Substitutions in a minibinder against a Bacillales 8-oxo-dGTP diphosphatase

The surface this binder covered on 8-oxo-dGTP diphosphatase from Bacillales included a glutamate-rich helix, the lysine-bearing N-terminus and several exposed loops. The 92-residue minibinder reached it with two helices. All structures and binding outcomes here came from computation, and none was measured.

Target: MKKVDVVGAVITNEEGKILCALRSQQMSLPGMWEFPGGKIEQGETPEETLVREIEEELGCKIKVGEFITDDVYEYPTVAVRLITYFAKVISGTPVPKEHEKLEWVGHEDLMKLEWAPADLPTIRKLRKESFENPR

Starting binder: VPPPDAGLSPAERARRRRERRLATDALQRVAEQFYYPYFANGGGRELRERFMDMAEAYSNAIDDARSPEELQALLQQFRYQLRALRPEIERQ

Computed backbone of the complex, before any changes:
Amino acid sequence: MKKVDVVGAVITNEEGKILCALRSQQMSLPGMWEFPGGKIEQGETPEETLVREIEEELGCKIKVGEFITDDVYEYPTVAVRLITYFAKVISGTPVPKEHEKLEWVGHEDLMKLEWAPADLPTIRKLRKESFENPR
Amino acid sequence: VPPPDAGLSPAERARRRRERRLATDALQRVAEQFYYPYFANGGGRELRERFMDMAEAYSNAIDDARSPEELQALLQQFRYQLRALRPEIERQ
Repeated sequence: MKKVDVVGAVITNEEGKILCALRSQQMSLPGMWEFPGGKIEQGETPEETLVREIEEELGCKIKVGEFITDDVYEYPTVAVRLITYFAKVISGTPVPKEHEKLEWVGHEDLMKLEWAPADLPTIRKLRKESFENPR
Repeated sequence: VPPPDAGLSPAERARRRRERRLATDALQRVAEQFYYPYFANGGGRELRERFMDMAEAYSNAIDDARSPEELQALLQQFRYQLRALRPEIERQ
């Protein structure tokens, strides 16, 4: 089974909301929500990948923050390892260059979205962290 | 063997990444449309392994593709290979 290492950015704003991205109809799992990011390329660190992917996909620059989780989800033909980090926008305004849309979502509303399965471990971690350590 | 994007500008590399991502997504959609009717409820172990090996091989080839034309050919070949496998599955 093919295995892919992917990074995702949990971008927060000053209100503590999280930037969520809706997958387009041209993608696999169309109409599901995800954290923006992408496949780690040869010779890149996870931070380098996130900065590159976020600039390409959202047109903004981020500062990568703390590690959140590292989990594997097995789809029928591919195992996706998703490594997630907190991030903040340091310049520009996110626009959906590749996604159907973007939405700033409060922690309490995350479970109202239909998430891609690989992103669920990050969602569970974010809910637990918000409940136990509200920042 | 040089990387497939060697010598490309940053903008060209970004476009190639998008093209490969879309091709990978298309491959995954086709593979899942084939997987769920035939293998989600068990199916033949040998035939499932052949299907999985095929999907992996084409996914790897997409990662190394050097042109949009090659990506299109890989997806067409994958669909054809799935059609060739279907009669064996349906005899189970």

Each candidate carried binder substitutions and was compared with the best design so far, initially the starting sequence.

Candidate 1. R29Q and A31G changed the first helix, where Arg29 rested against target Ser28 and Ala31 grazed target Thr77. The predicted effect was negative. Gln29 only brushed target Pro30, Gly31 made no lasting contact, and binder Gln28 and Glu56 lost hydrogen bonds. The smaller residues probably supported the interface less well.

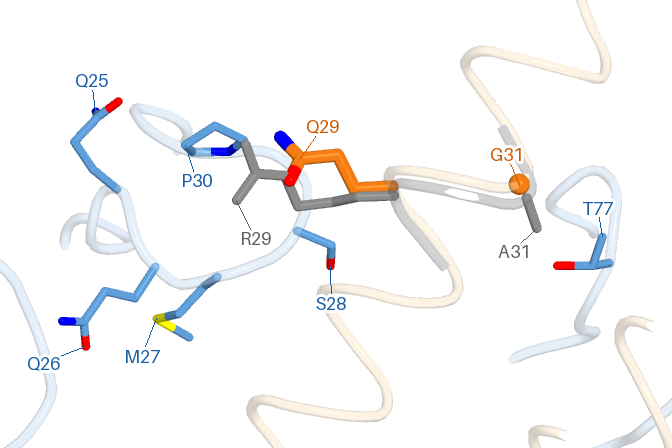
R29Q and A31G near target Ser28, Pro30 and Thr77, with old side chains gray, new ones orange and target residues blue. Here and below, any dashes link polar atoms that lie close in one sampled model; the discussion ignores those that don't recur across predictions.

Candidate 2. D25Y replaced an aspartate that paired with target Arg23, touched Met27 and hydrogen-bonded to Ser28. S59A, in the second helix, removed a serine hydrogen-bonded to target Lys2. The pair had a negative predicted effect. Tyr25 and Ala59 kept only packing, against target Met27 and Lys2 respectively, so lost polar contacts were a plausible cause.

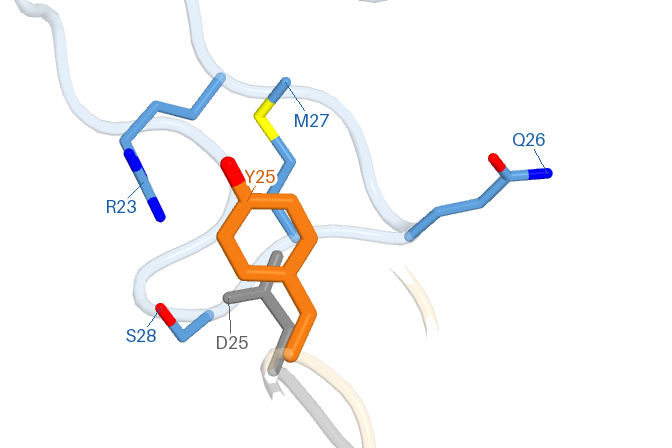
D25Y beside target Arg23, Met27 and Ser28.

Candidate 3. F51Y and M52E altered second-helix residues lying against target Thr77, with binder Met52 also covering Pro76. The predicted effect was strongly negative. Tyr51 still met the threonine, but Glu52 hardly reached either residue. A carboxylate probably suited this largely nonpolar patch poorly.

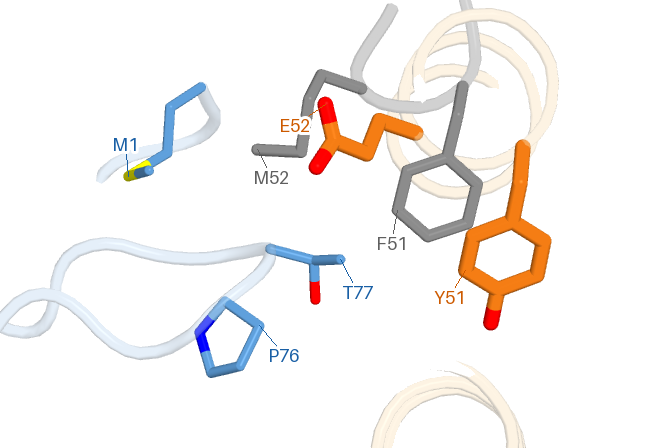
M52E and F51Y near target Pro76 and Thr77.

Candidate 4. R17E reversed a first-helix charge that paired with target Glu56 while lying against Arg52. Q28R replaced a glutamine hydrogen-bonded to target Ser28. The predicted effect was sharply negative, and the binder could not be placed reliably. Repulsion between Glu17 and the target's acidic helix was one possible explanation.

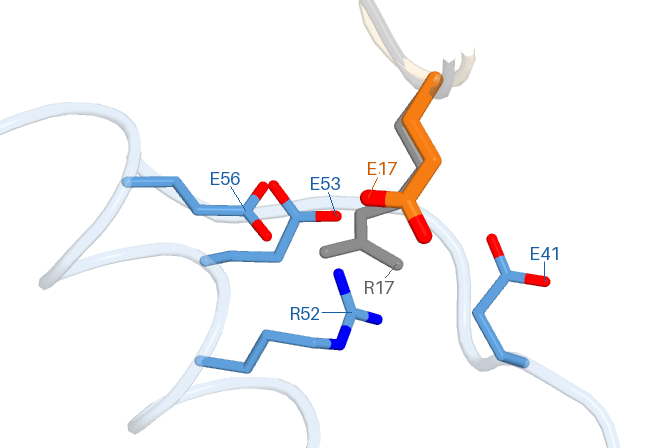
R17E overlaid on the earlier pose, near target Glu41, Arg52, Glu53 and Glu56.

Candidate 5. R21K changed the first-helix arginine that bridged target Glu53, Glu57 and Glu98. D25H replaced the aspartate contacting target Arg23, Met27 and Ser28. The predicted effect was positive, making this the best design so far. Lys21 kept the salt bridges. His25 gave up target Arg23 but stayed against Met27 and hydrogen-bonded to Ser28, now including its backbone. That fit, which tyrosine had not achieved, may have helped, though neither substitution was tested alone.

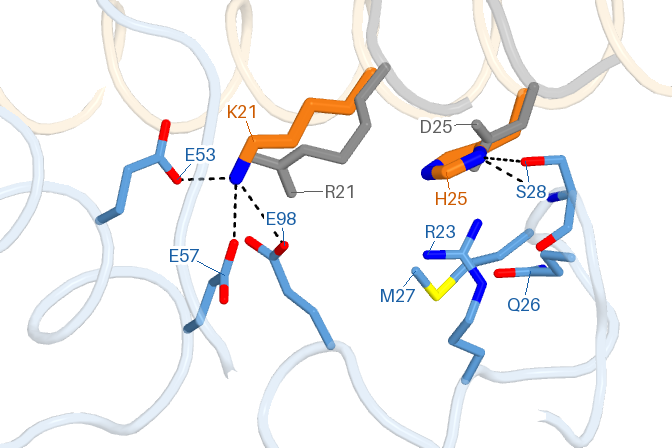
R21K and D25H among target Arg23, Met27, Ser28, Glu53, Glu57 and Glu98.

Candidate 6. P37R in the first helix and R91A in the third changed residues with no persistent target contact. The predicted effect was again positive, and both were carried forward. Neither new residue engaged the target, so contacts did not explain the gain. Replacing proline might have steadied the helix.

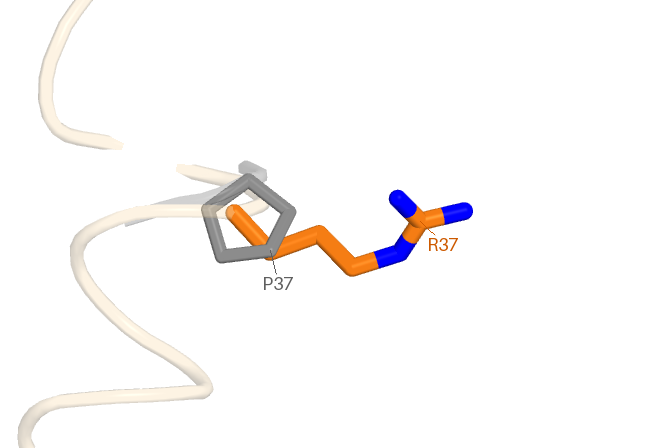
P37R, with no target residue close enough to be drawn.

Candidate 7. P2N changed a loop residue that made no regular contact, while A31G removed a methyl group now resting on target Thr77. The predicted effect was neutral, and neither was kept. Asn2 skimmed target Glu41 and Gln42, and Gly31 grazed Thr77. This hinted that R29Q had been the costlier substitution in candidate 1, although the background differed.

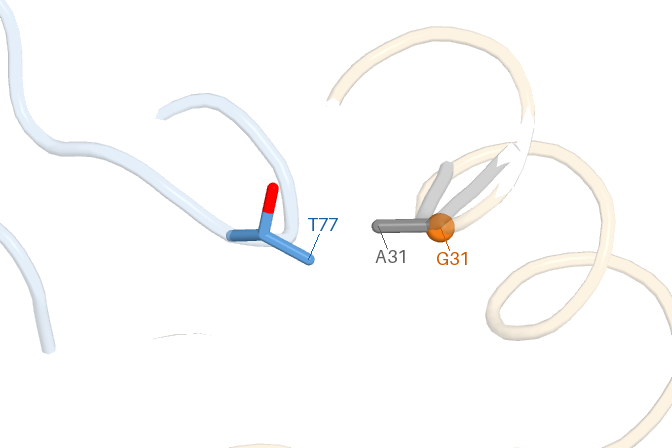
A31G beside target Thr77.

Candidate 8. R17L replaced the arginine that now paired with target Glu41 as well as Glu56, and F51I replaced the ring against target Thr77. The predicted effect was heavily negative, with no dependable binding arrangement. Leucine could not form salt bridges, which fitted a need for positive charge at position 17, but Ile51 may also have contributed.

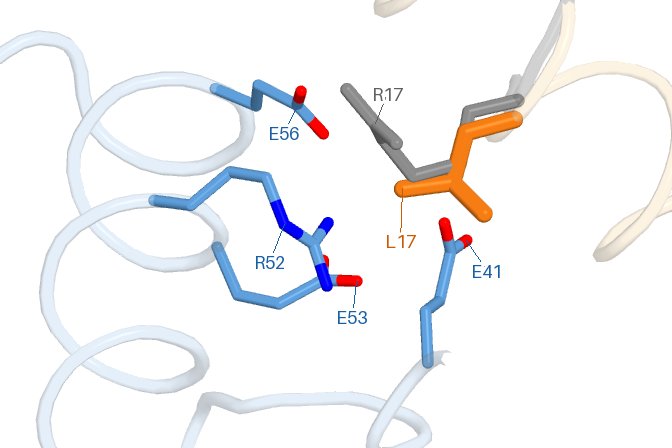
R17L overlaid on the earlier pose, near target Glu41, Arg52 and Glu56.

Candidate 9. K21S shortened the lysine reaching target Glu53, Glu57 and Glu98. R29L replaced an arginine that now lay along target Met27, Ser28 and Pro30 and hydrogen-bonded to the Met27 backbone. A large negative effect was predicted, and the binder's placement became uncertain. Serine lacked the charge and leucine the hydrogen-bond donors, so either could have been responsible.

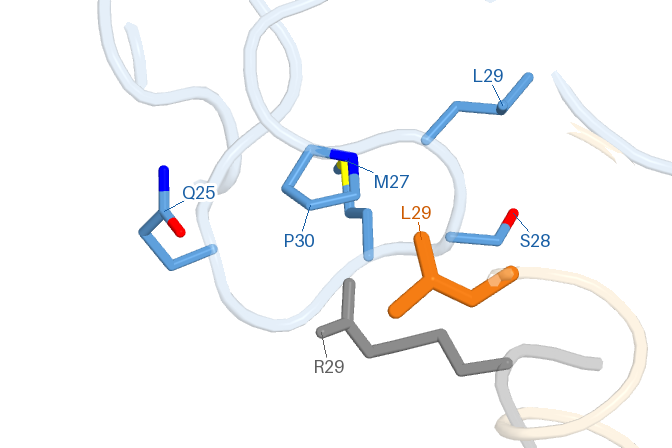
R29L beside target Met27, Ser28 and Pro30.

Candidate 10. A14R and A31Y enlarged two first-helix alanines, one grazing target Glu56 and the other resting on target Thr77. The predicted effect was strongly negative. Both new residues lay against those same partners, but binder Glu32 lost target Pro76 and binder Phe51 lost Thr77. The tyrosine may have crowded its neighbours off that loop.

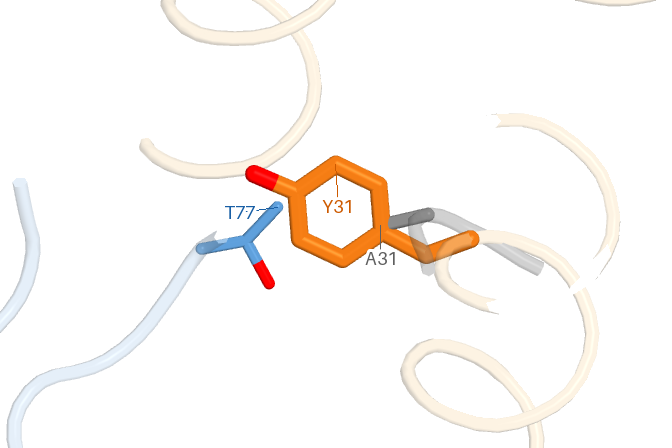
A31Y beside target Thr77.

Candidate 11. F51A removed the ring on target Thr77. E56N shortened a binder glutamate that lay against target Met1 and Lys2 and hydrogen-bonded to the Met1 backbone. Together they had a large negative predicted effect. Ala51 lost contact and Asn56 retained only target Lys2, suggesting that shorter side chains could not span these gaps.

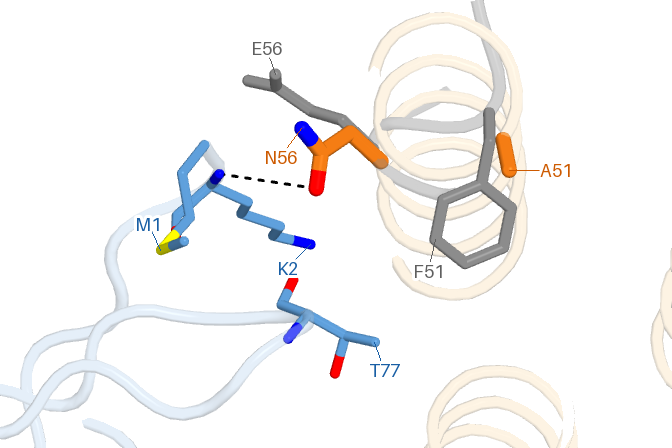
E56N and F51A near target Met1, Lys2 and Thr77.

Candidate 12. A14V and A55V enlarged the alanine grazing target Glu56 and a second-helix alanine against target Thr77. The predicted effect was negligible, so the best design so far stood. Val14 made fuller contact and Val55 made less. Both sites apparently tolerated valine, unless opposing effects cancelled.

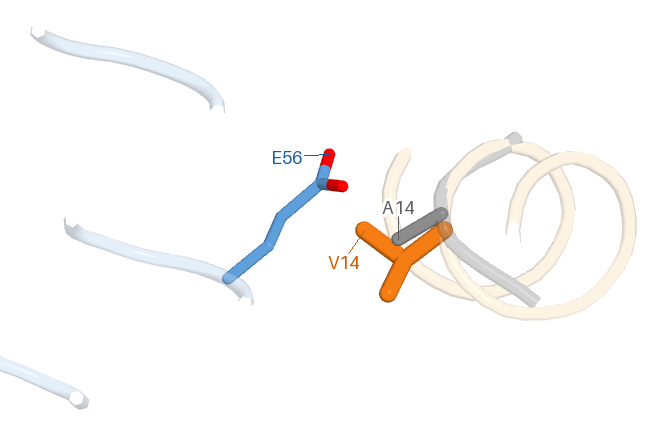
A14V beside target Glu56.

Candidate 13. R18I removed a first-helix salt bridge to target Glu98, and D63Y replaced the second-helix aspartate paired with target Lys2 and Lys39. The predicted effect was severely negative. Ile18 merely brushed target Glu56, while Tyr63 touched and hydrogen-bonded to target Lys39. That neutral contact probably could not replace the lost charge pairs.

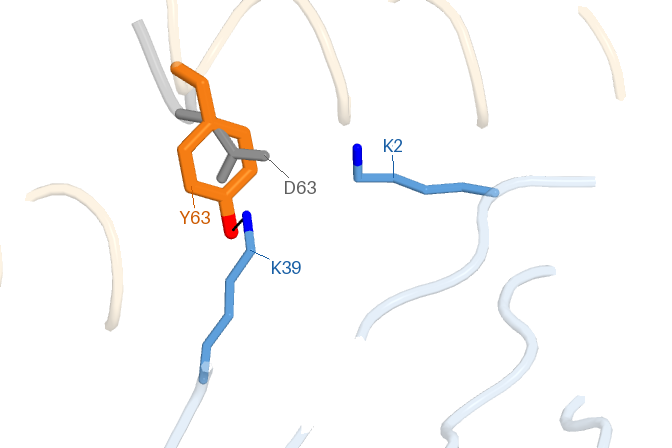
D63Y near target Lys2 and Lys39.

Candidate 14. A14N changed the alanine at the edge of target Glu56, and Y35D replaced a first-helix ring lying on target Pro76. The prediction showed a large negative effect. Asn14 remained peripheral, Asp35 scarcely reached the proline, and binder Glu32 and Tyr36 lost it too. Aromatic rings stack well on proline, making Y35D the likelier cause.

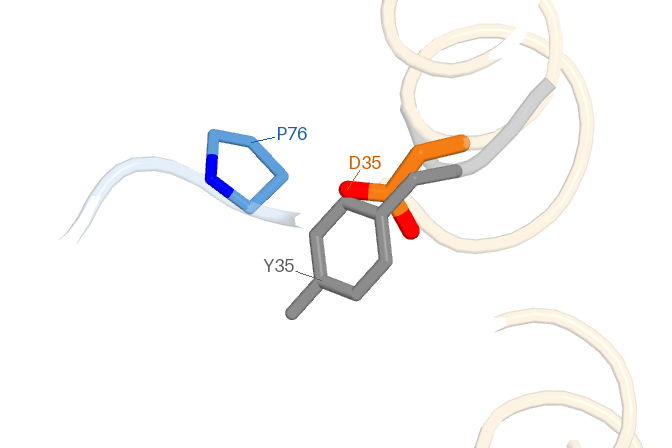
Y35D beside target Pro76.

Candidate 15. E56M and D63N neutralized the binder acids facing target Met1, Lys2 and Lys39. The predicted effect was strongly negative. Met56 preserved the packing without the backbone hydrogen bond, and Asn63 offered only a hydrogen bond to target Lys39. Since the sizes were similar, this basic patch seemed to need charge as well as shape.

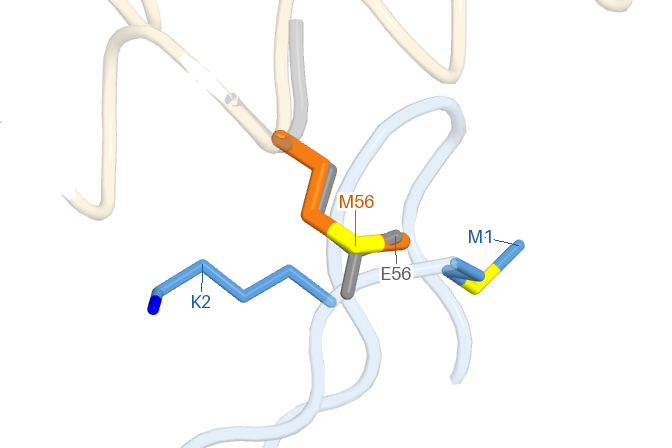
E56M near target Met1 and Lys2.

Candidate 16. K21A removed the lysine bridging target Glu53, Glu57 and Glu98, and A55V enlarged the alanine against target Thr77. The predicted effect was sharply negative, leaving no trustworthy placement. Because A55V had been tolerated in candidate 12, losing the lysine's charge was the probable cause.

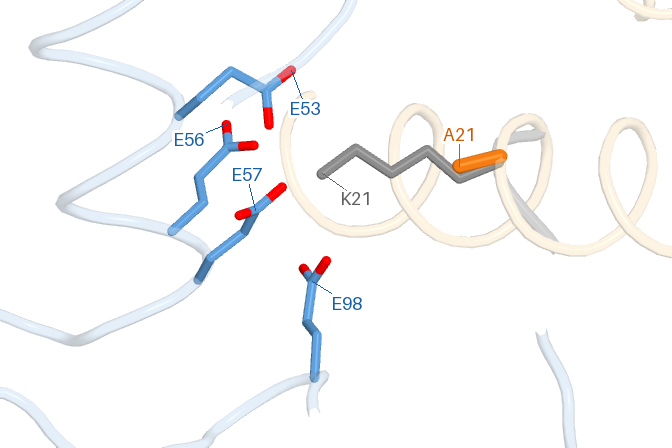
K21A overlaid on the earlier pose, near target Glu53, Glu57 and Glu98.

Candidate 17. R18Y replaced the arginine paired with target Glu98, and A55M lengthened the alanine on target Thr77. Here the predicted effect was negative. Both new residues touched the same partners, but the salt bridge disappeared and binder Glu32 and Glu56 lost some packing. Missing charge or added bulk could have explained it.

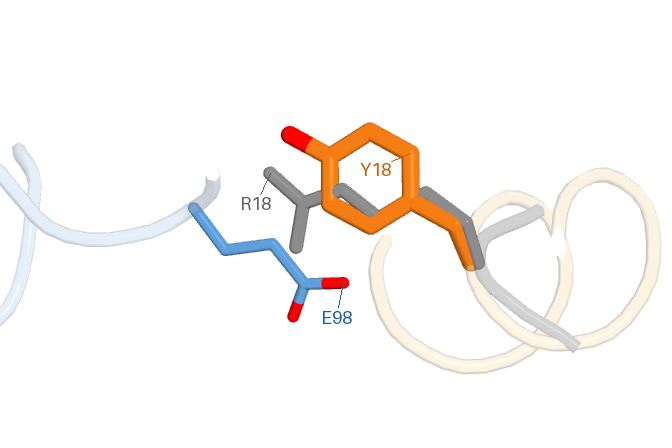
R18Y beside target Glu98.

Candidate 18. Y36P replaced another first-helix ring on target Pro76, while N60Q lengthened a second-helix asparagine hydrogen-bonded to target Lys2. Their predicted effect was heavily negative. Pro36 made no sustained contact, and Gln60 only skimmed the lysine. Proline may also have distorted the helix, since binder Glu32 lost target Pro76.

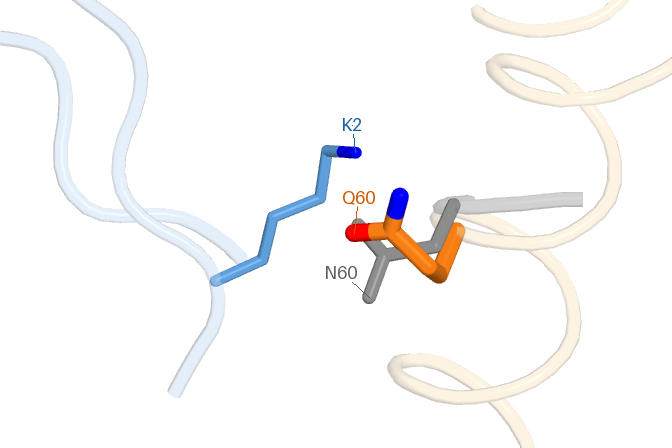
N60Q beside target Lys2.

Candidate 19. R17E reversed the charge paired with target Glu41 and Glu56, and D63F replaced the aspartate paired with target Lys2 and Lys39. The predicted effect was strongly negative, with no reliable complex to inspect. Disrupted charge pairing at both sites was the likely reason.

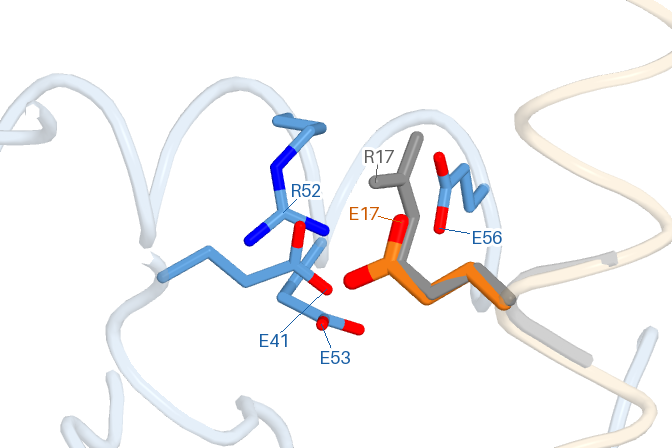
R17E overlaid on the earlier pose, near target Glu41, Arg52 and Glu56.

The best design overall was candidate 6, carrying R21K, D25H, P37R and R91A. It was predicted to bind far better than the start, with a confidently modelled interface.

Final binder: VPPPDAGLSPAERARRRRERKLATHALQRVAEQFYYRYFANGGGRELRERFMDMAEAYSNAIDDARSPEELQALLQQFRYQLRALRPEIEAQ

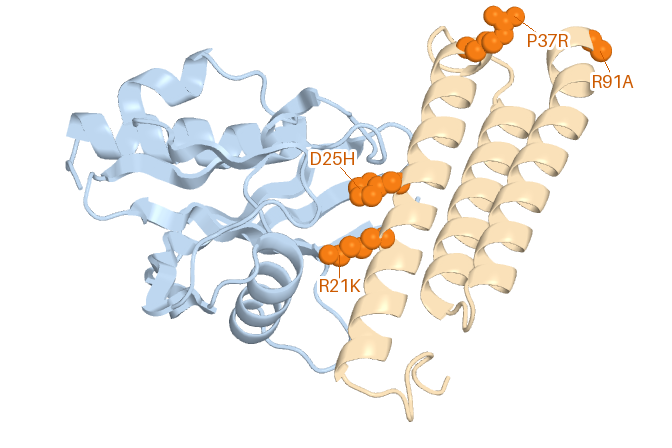
The final complex, with the target pale blue, the binder pale orange and side chains that differ from the start as orange spheres.

The predictions favored long, positively charged side chains at binder positions 17, 18 and 21, facing target Glu41, Glu53, Glu56, Glu57 and Glu98. They favored acids at binder positions 56 and 63, alongside Asn60, facing target Met1, Lys2 and Lys39. The target's Met27 to Pro30 loop suited residues able to hydrogen-bond with it, namely binder His25, Gln28 and Arg29. Target Pro76 and Thr77 suited aromatic or nonpolar cover from binder Tyr35, Tyr36, Phe51 and Met52, with small residues at 31 and 55.

Because substitutions came in pairs, these preferences remained inferences. The predictions argued against neutralizing or reversing the paired charges, putting acids at binder positions 35 or 52, adding large side chains beside target Thr77, and introducing proline into the contacting stretch of the first helix.